The target is dihydroorotate dehydrogenase from Clostridium, possibly just one domain of it. The site combines a helical face with neighboring strands and loops, and the binder is a nanobody, numbered sequentially along its chain.

Target sequence: MRVLIIGGDNLESILCKLHEKGFNNIEHISGRDGWNKKTNMLVKSQKVDLVIVLVDFINHCVVKNTKERLKKSNIRAIFSKRSWVHLESHLNNFCAVRNA

Starting nanobody: QVQLVESGGGSVQAGGSLRLSCAASGVTFPPVVMGWFRQAPGKQREFVAAITKRNLTPYYADSVKGRFTITRDNAKNTMYLQMDSLKPEDTAVYYCNAYQRDSSGNLQQYWGQGTQVTVSS

Predicted complex (target, then binder):
């Protein structure tokens, strides 16, 4: 499973906790420049299975544009605060739907 | 140019020990996250252990907790994996891994070429 994280600073524990849950292929983009060529390449060309958008430090307009682009790309996305408690809840729901 | 070079692999009998090293160059040490992954023949690459730049508390896969210890030596730009109580199931190619920010603030992931560990019964 390939995961793209957009946004967030101080990702050390989130990366390690994602690895512990079995998410081994993780890419990251800061999101400060919005949806760019690298974002498009990762999402469309490399068949990202899940996008996680960490909204705490991203401009609201960038978040809105990112949501619209992900919806048009028909890719599963989680929009969450950087807190592991919030992110884990979203990940549990994602895994349950995928298995069901 | 970032380079990660593993060493210390080899063959050992079950119950034995090995210590892997990963020397890093071309990156500000320590990287944001360093760790170890492994891949057995015919299986997907799996997480083993990681250590963070700011936090000395390491992370381990359940299958290795209590047997493996990850450490870091900043003076030598080197990360280590001490592997004790080795089992045949630990047989794999072990890869060093690191995350470091580029100039755009993106975390880039880097891999070593791998070192073979073989544990015979």
């Amino acid at each position: 499973m390939r995961v793209l994280i957009i946004g967030g600073d101080n990702l050390e524990s989130i990366l390690c906790k994602l690895h512990e849950k079995g998410f081994n292929n993780i890419e990251h983009i800061s999101g400060r420049d919005g949806w760019n060529k690298k974002t498009n390449m990762l999402v469309k060309s490399q068949k990202v299975d899940l996008v996680i958008v960490l909204v705490d430090f991203i401009n609201h307009c960038v978040v809105k544009n990112t949501k619209e682009r992900l919806k048009k790309s028909n890719i599963r996305a989680i929009f969450s605060k950087r807190s592991w408690v919030h992110l884990e809840s979203h990940l549990n729901n994602f895994c349950a739907v995928r298995n069901a | 140019q970032v380079q990660l070079v593993e060493s210390g692999g080899g063959s050992v009998q079950a119950g034995g020990s090995l210590r892997l090293s990963c020397a890093a160059s071309g990156v500000t040490f320590p990287p944001v996250v360093m760790g170890w992954f492994r891949q057995a023949p015919g299986k997907q690459r799996e997480f083993v252990a990681a250590i963070t730049k700011r936090n000395l508390t390491p992370y381990y896969a359940d299958s290795v907790k209590g047997r493996f210890t990850i450490t870091r030596d900043n003076a030598k730009n080197t990360m280590y994996l001490q592997m004790d109580s080795l089992k045949p199931e630990d047989t794999a190619v072990y890869y060093c891994n690191a995350y470091q920010r580029d100039s755009s603030g993106n975390l880039q992931q880097y891999w070593g070429q791998g070192t073979q560990v073989t544990v015979s019964s």

All structures and binding effects described here are computed, and none has been measured.

At the start, the binder's CDR1 and CDR2 gather around target Glu12, while its Phe37, Phe47, Tyr59 and Tyr99 cover the helix from Leu15 to Glu20. CDR3 also reaches target Leu11, His28, Ile29 and Ser30. Each variant mutates the best design so far, the incumbent, and is compared with it.

Arginine 101 to phenylalanine with glutamine 108 to aspartate, both in CDR3, leaves computed binding about the same. Phe101 loses the arginine's marginal contacts. Asp108 forms a salt bridge with target Lys38 but sits near the negative Glu27, so attraction and repulsion may cancel.

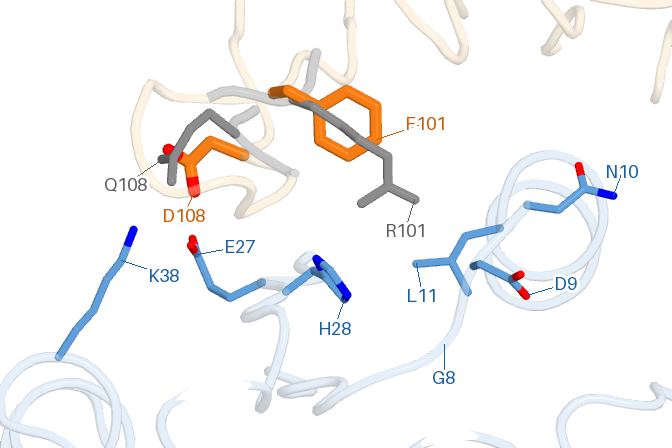
Mutations to Phe101 and Asp108 near target Asp9, Glu27 and Lys38, with old side chains gray, new ones orange and target residues blue. Throughout, dashed lines are the polar contacts of just the one model drawn; the discussion ignores those that don't recur across predictions.

With leucine 107 to isoleucine and glutamine 108 to histidine, the nanobody is predicted to bind more tightly. Ile107 keeps the packing on target Leu11 and His28 and adds a backbone-to-backbone hydrogen bond with His28. His108, like the glutamine, only grazes target Lys38. Isoleucine favors an extended backbone, which may help the pairing, though neither mutation is tested alone. This variant becomes the incumbent.

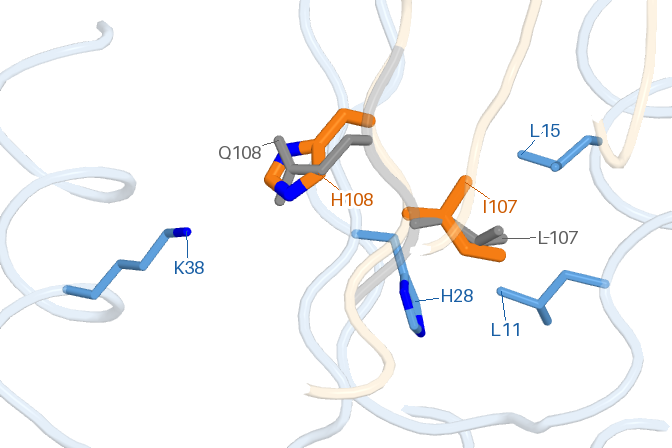
Mutations to Ile107 and His108 beside target Leu11, Leu15, His28 and Lys38.

Tyrosine 99 to histidine and asparagine 106 to aspartate, also in CDR3, make the modelled interaction stronger. The smaller His99 packs less widely but still touches target Leu15 and hydrogen-bonds to His19. Asp106 preserves the contacts with target Ile29 and Ser30 and adds a salt bridge to Lys38, while binder Ile107 now reaches Leu15. The charge pair is a plausible contributor, and both mutations are carried forward.

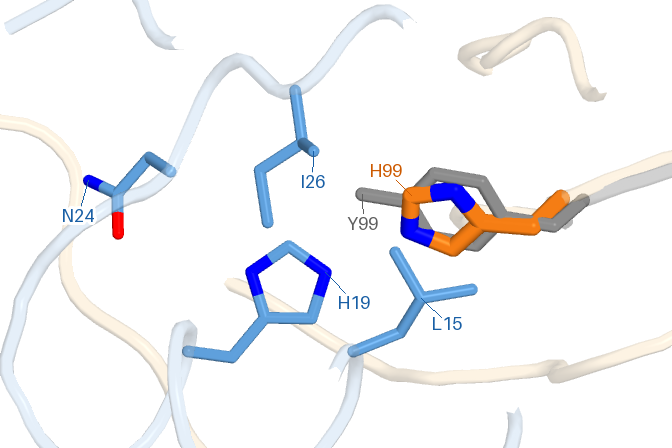
Mutation to His99 beside target Leu15, His19 and Ile26.

In CDR2, threonine 52 to arginine with arginine 54 to threonine makes little difference to computed binding. Arg52 gains a salt bridge to target Glu12 and a hydrogen bond to Ser13, and Thr54 trades packing on Glu12 for a hydrogen bond. Exposed polar contacts compete with water, which may explain the lack of gain.

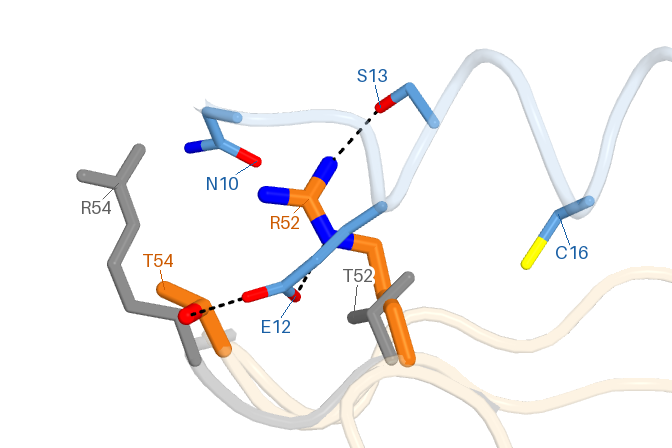
Mutations to Arg52 and Thr54 around target Glu12 and Ser13.

Predicted binding holds steady with threonine 57 to lysine and proline 58 to alanine. Neither CDR2 position makes lasting contact with the target, before or after.

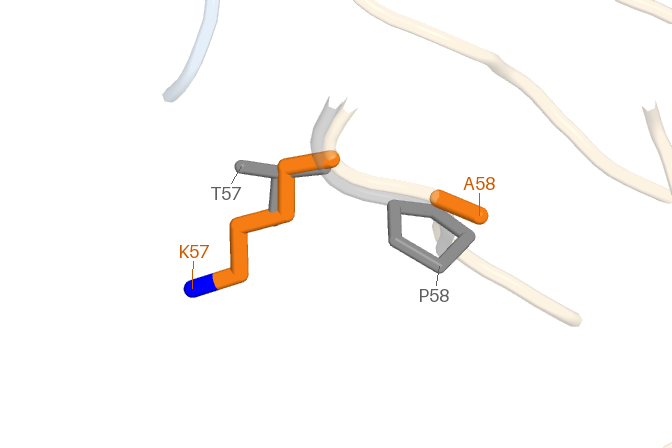
Mutations to Lys57 and Ala58, with no target residue near enough to draw.

Valine 32 to arginine and valine 33 to asparagine, in CDR1, send computed binding sharply down. Arg32 still lies against target Glu12. Asn33 hydrogen-bonds to that residue's backbone but gives up the valine's packing on Leu15 and Cys16, and binder residues 99, 107 and 109 lose hydrogen bonds. Placing polar groups against a hydrophobic patch may unsettle the whole interface.

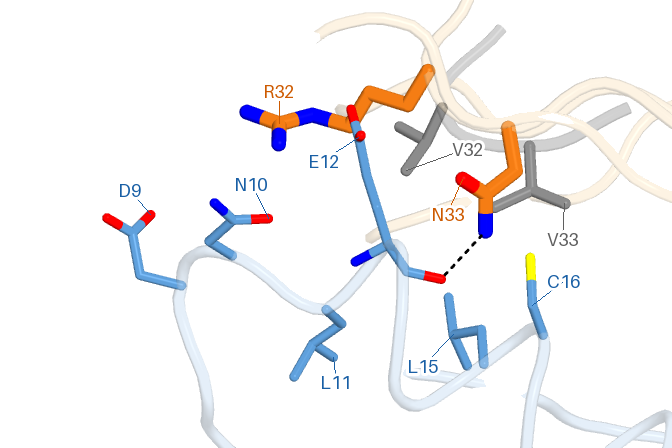
Mutations to Arg32 and Asn33 near target Glu12, Leu15 and Cys16.

After tyrosine 59 to lysine and aspartate 106 to leucine, the modelled interaction is far weaker. Lys59 puts a positive charge beside target Lys17, where the ring used to pack. Leu106 can form neither the Lys38 salt bridge nor the hydrogen bond to Ser30, and binder Ile107 loses its backbone pairing with His28. Either mutation could be responsible.

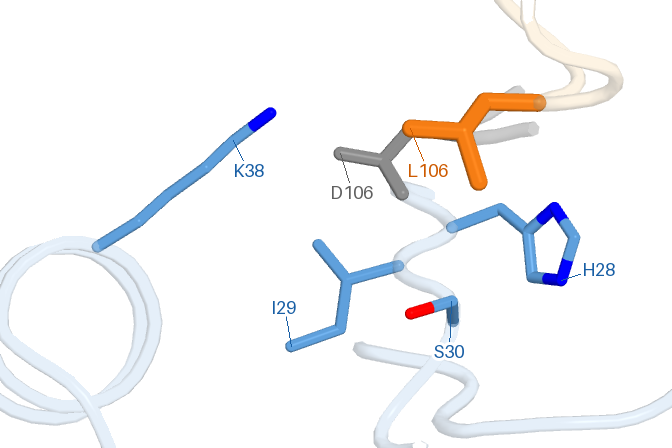
Mutation to Leu106 near target Ile29, Ser30 and Lys38.

Threonine 52 to arginine with asparagine 55 to aspartate is predicted to bind about as tightly as the incumbent. Arg52 packs on target Glu12 and hydrogen-bonds to Ser13, this time without a salt bridge. Position 55 stays clear of the target.

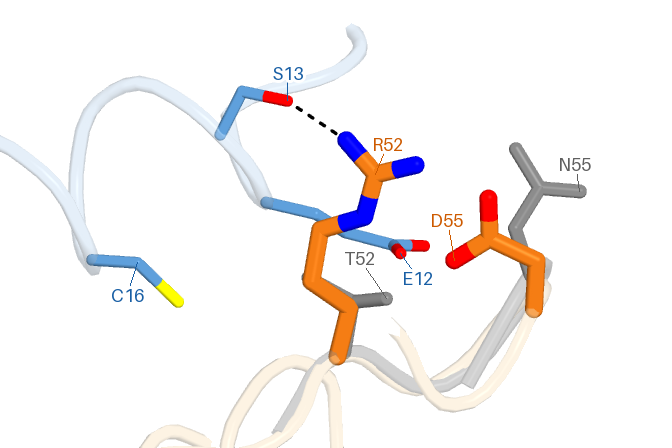
Mutations to Arg52 and Asp55 near target Glu12 and Ser13.

Pairing threonine 52 to arginine with proline 58 to alanine leaves the modelled interaction essentially unchanged. Arg52 forms the salt bridge with target Glu12, and Ala58 makes no steady contact. In three pairings, then, this arginine brings no predicted gain.

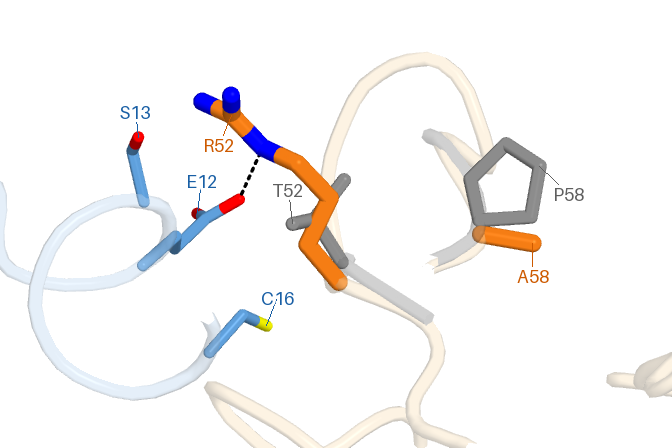
Mutations to Arg52 and Ala58, with target Glu12, Ser13 and Cys16.

Computed binding goes down with isoleucine 107 to leucine and histidine 108 to glutamine, which restore the starting residues. Leu107 loses the packing on target Leu15 and the backbone pairing with His28. Position 108 is peripheral either way, so 107 is the likelier cause.

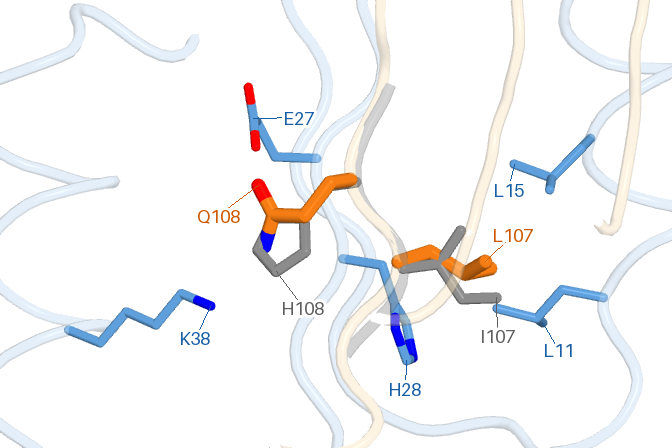
Mutations to Leu107 and Gln108 beside target Leu15, Glu27 and His28.

Lysine 53 to arginine with arginine 54 to threonine barely moves predicted binding. Both positions keep their backbone hydrogen bonds to target Glu12, which need no particular side chain, and the extra bond from Thr54 brings no evident benefit.

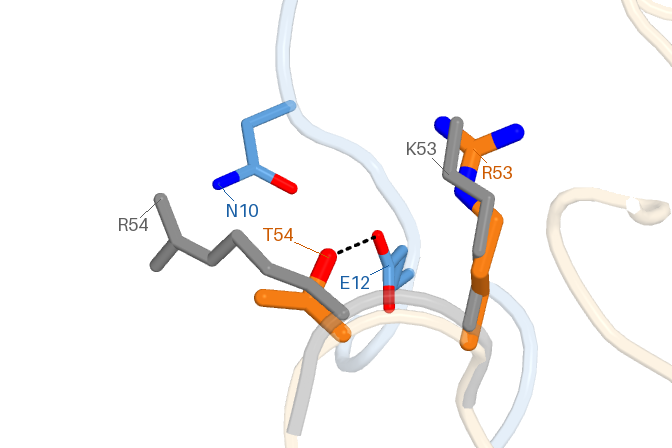
Mutations to Arg53 and Thr54 near target Asn10 and Glu12.

With tyrosine 59 to phenylalanine and serine 104 to glycine, the modelled interaction stays level. Phe59 covers target Cys16, Lys17 and Glu20 just as the tyrosine does, suggesting that the hydroxyl is dispensable. Position 104 remains at the edge of the interface.

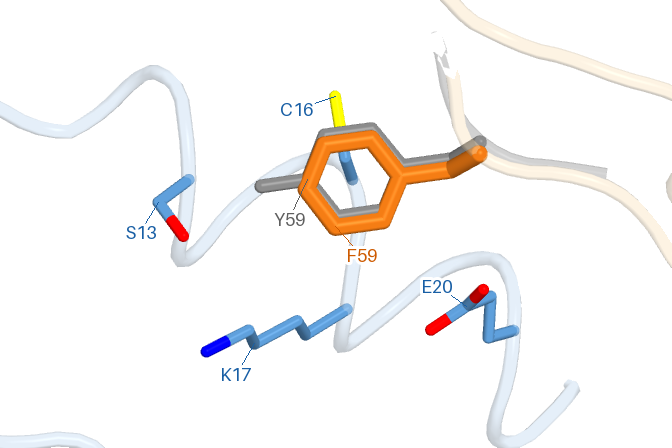
Mutation to Phe59 against target Cys16, Lys17 and Glu20.

Given isoleucine 107 to leucine and glutamine 109 to leucine, the nanobody is predicted to bind much more weakly. Leu107 loses contact with target Leu15, though here it retains the His28 pairing. In the incumbent, binder Gln109 hydrogen-bonds to the backbone of target Asn24 and Ile26, whereas Leu109 merely rests on Asn25. Losing that polar anchor probably deepens the drop.

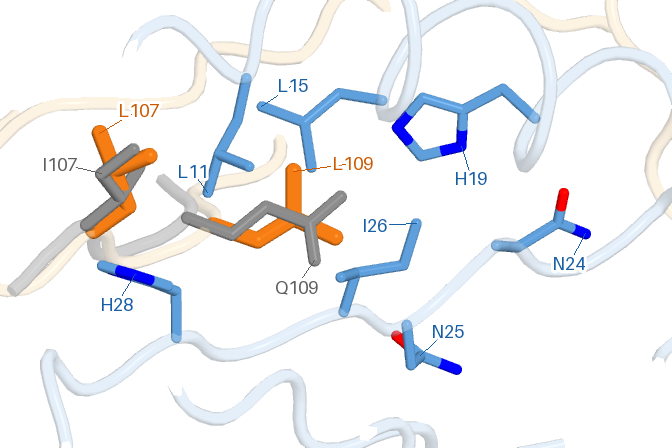
Mutations to Leu107 and Leu109 along target Leu15, Asn24, Asn25, Ile26 and His28.

Histidine 108 to glutamate with glutamine 109 to isoleucine lowers computed binding greatly. Glu108 attracts target Lys38 but lies near Glu27, a compromise tolerated earlier with aspartate. Ile109 cannot replace the glutamine's hydrogen bonds, and binder Ile107 loses its pairing with target His28. Suspicion again falls on position 109.

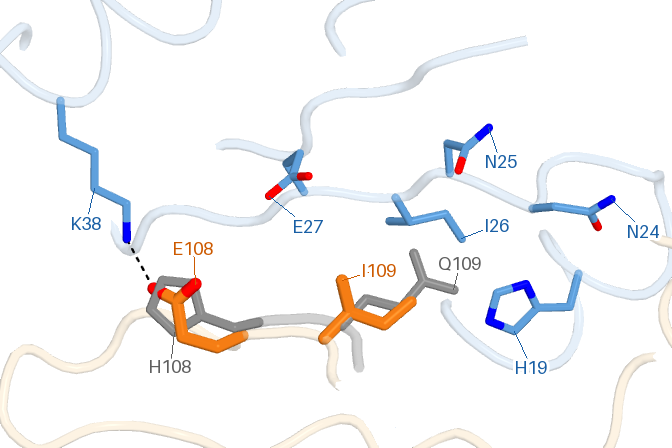
Mutations to Glu108 and Ile109 near target Asn24, Ile26, Glu27 and Lys38.

The modelled interaction gets weaker with valine 32 to leucine and isoleucine 107 to proline. Leu32 packs on target Glu12 as before. Proline has no backbone NH to donate, and position 107 loses both hydrogen bonds to target His28 along with its Leu15 contact. New contacts from binder Asp106 to His28 apparently do not compensate.

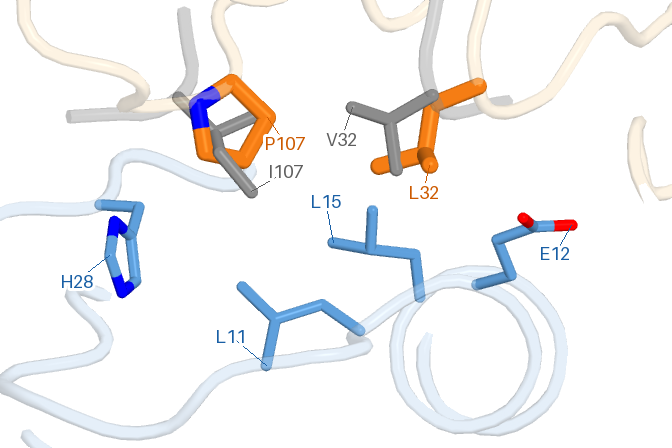
Mutations to Leu32 and Pro107 near target Glu12, Leu15 and His28.

Lysine 53 to glutamine and arginine 54 to leucine leave computed binding much as it is. Two positive charges disappear, but both backbone hydrogen bonds to target Glu12 survive, suggesting that the main chain does the work here.

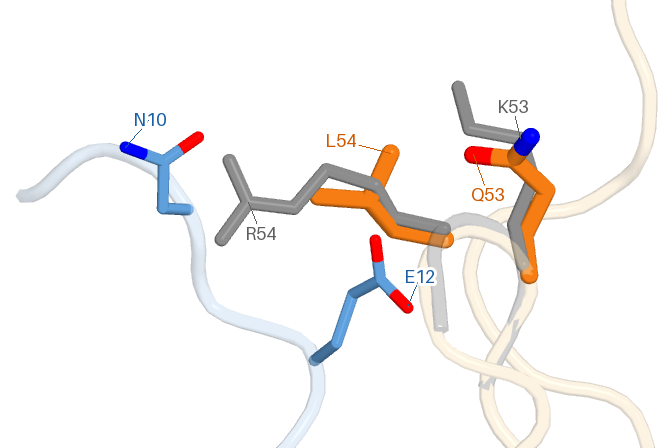
Mutations to Gln53 and Leu54 near target Asn10 and Glu12.

The best design overall is the incumbent carrying His99, Asp106, Ile107 and His108. Its modelled interface is confident, and it is predicted to bind far more tightly than the starting nanobody.

Final sequence: QVQLVESGGGSVQAGGSLRLSCAASGVTFPPVVMGWFRQAPGKQREFVAAITKRNLTPYYADSVKGRFTITRDNAKNTMYLQMDSLKPEDTAVYYCNAHQRDSSGDIHQYWGQGTQVTVSS

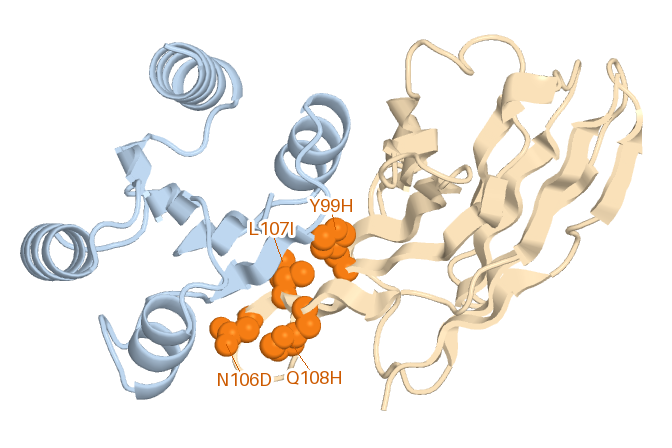
The final complex, with the target pale blue, the binder pale orange and the mutated side chains as orange spheres.

The predictions favor a CDR3 that fastens onto the target's strand. That means isoleucine at 107, packing on target Leu11, Leu15 and His28, glutamine at 109 to bond with the target backbone, and aspartate at 106 facing Lys38. Against the target helix, they favor a small hydrophobic residue at 33, an aromatic ring at 59 and, at 99, a histidine bonding to target His19. Framework Phe37 and Phe47 also pack there but are untested. Because mutations come in pairs, these individual roles are inferences.

Around target Glu12, CDR2 tolerates varied side chains, and added charge earns no predicted gain. The changes to avoid are polar replacements for the CDR1 valines, a positive charge beside target Lys17, leucine or proline at 107, and hydrophobic residues at 106 or 109.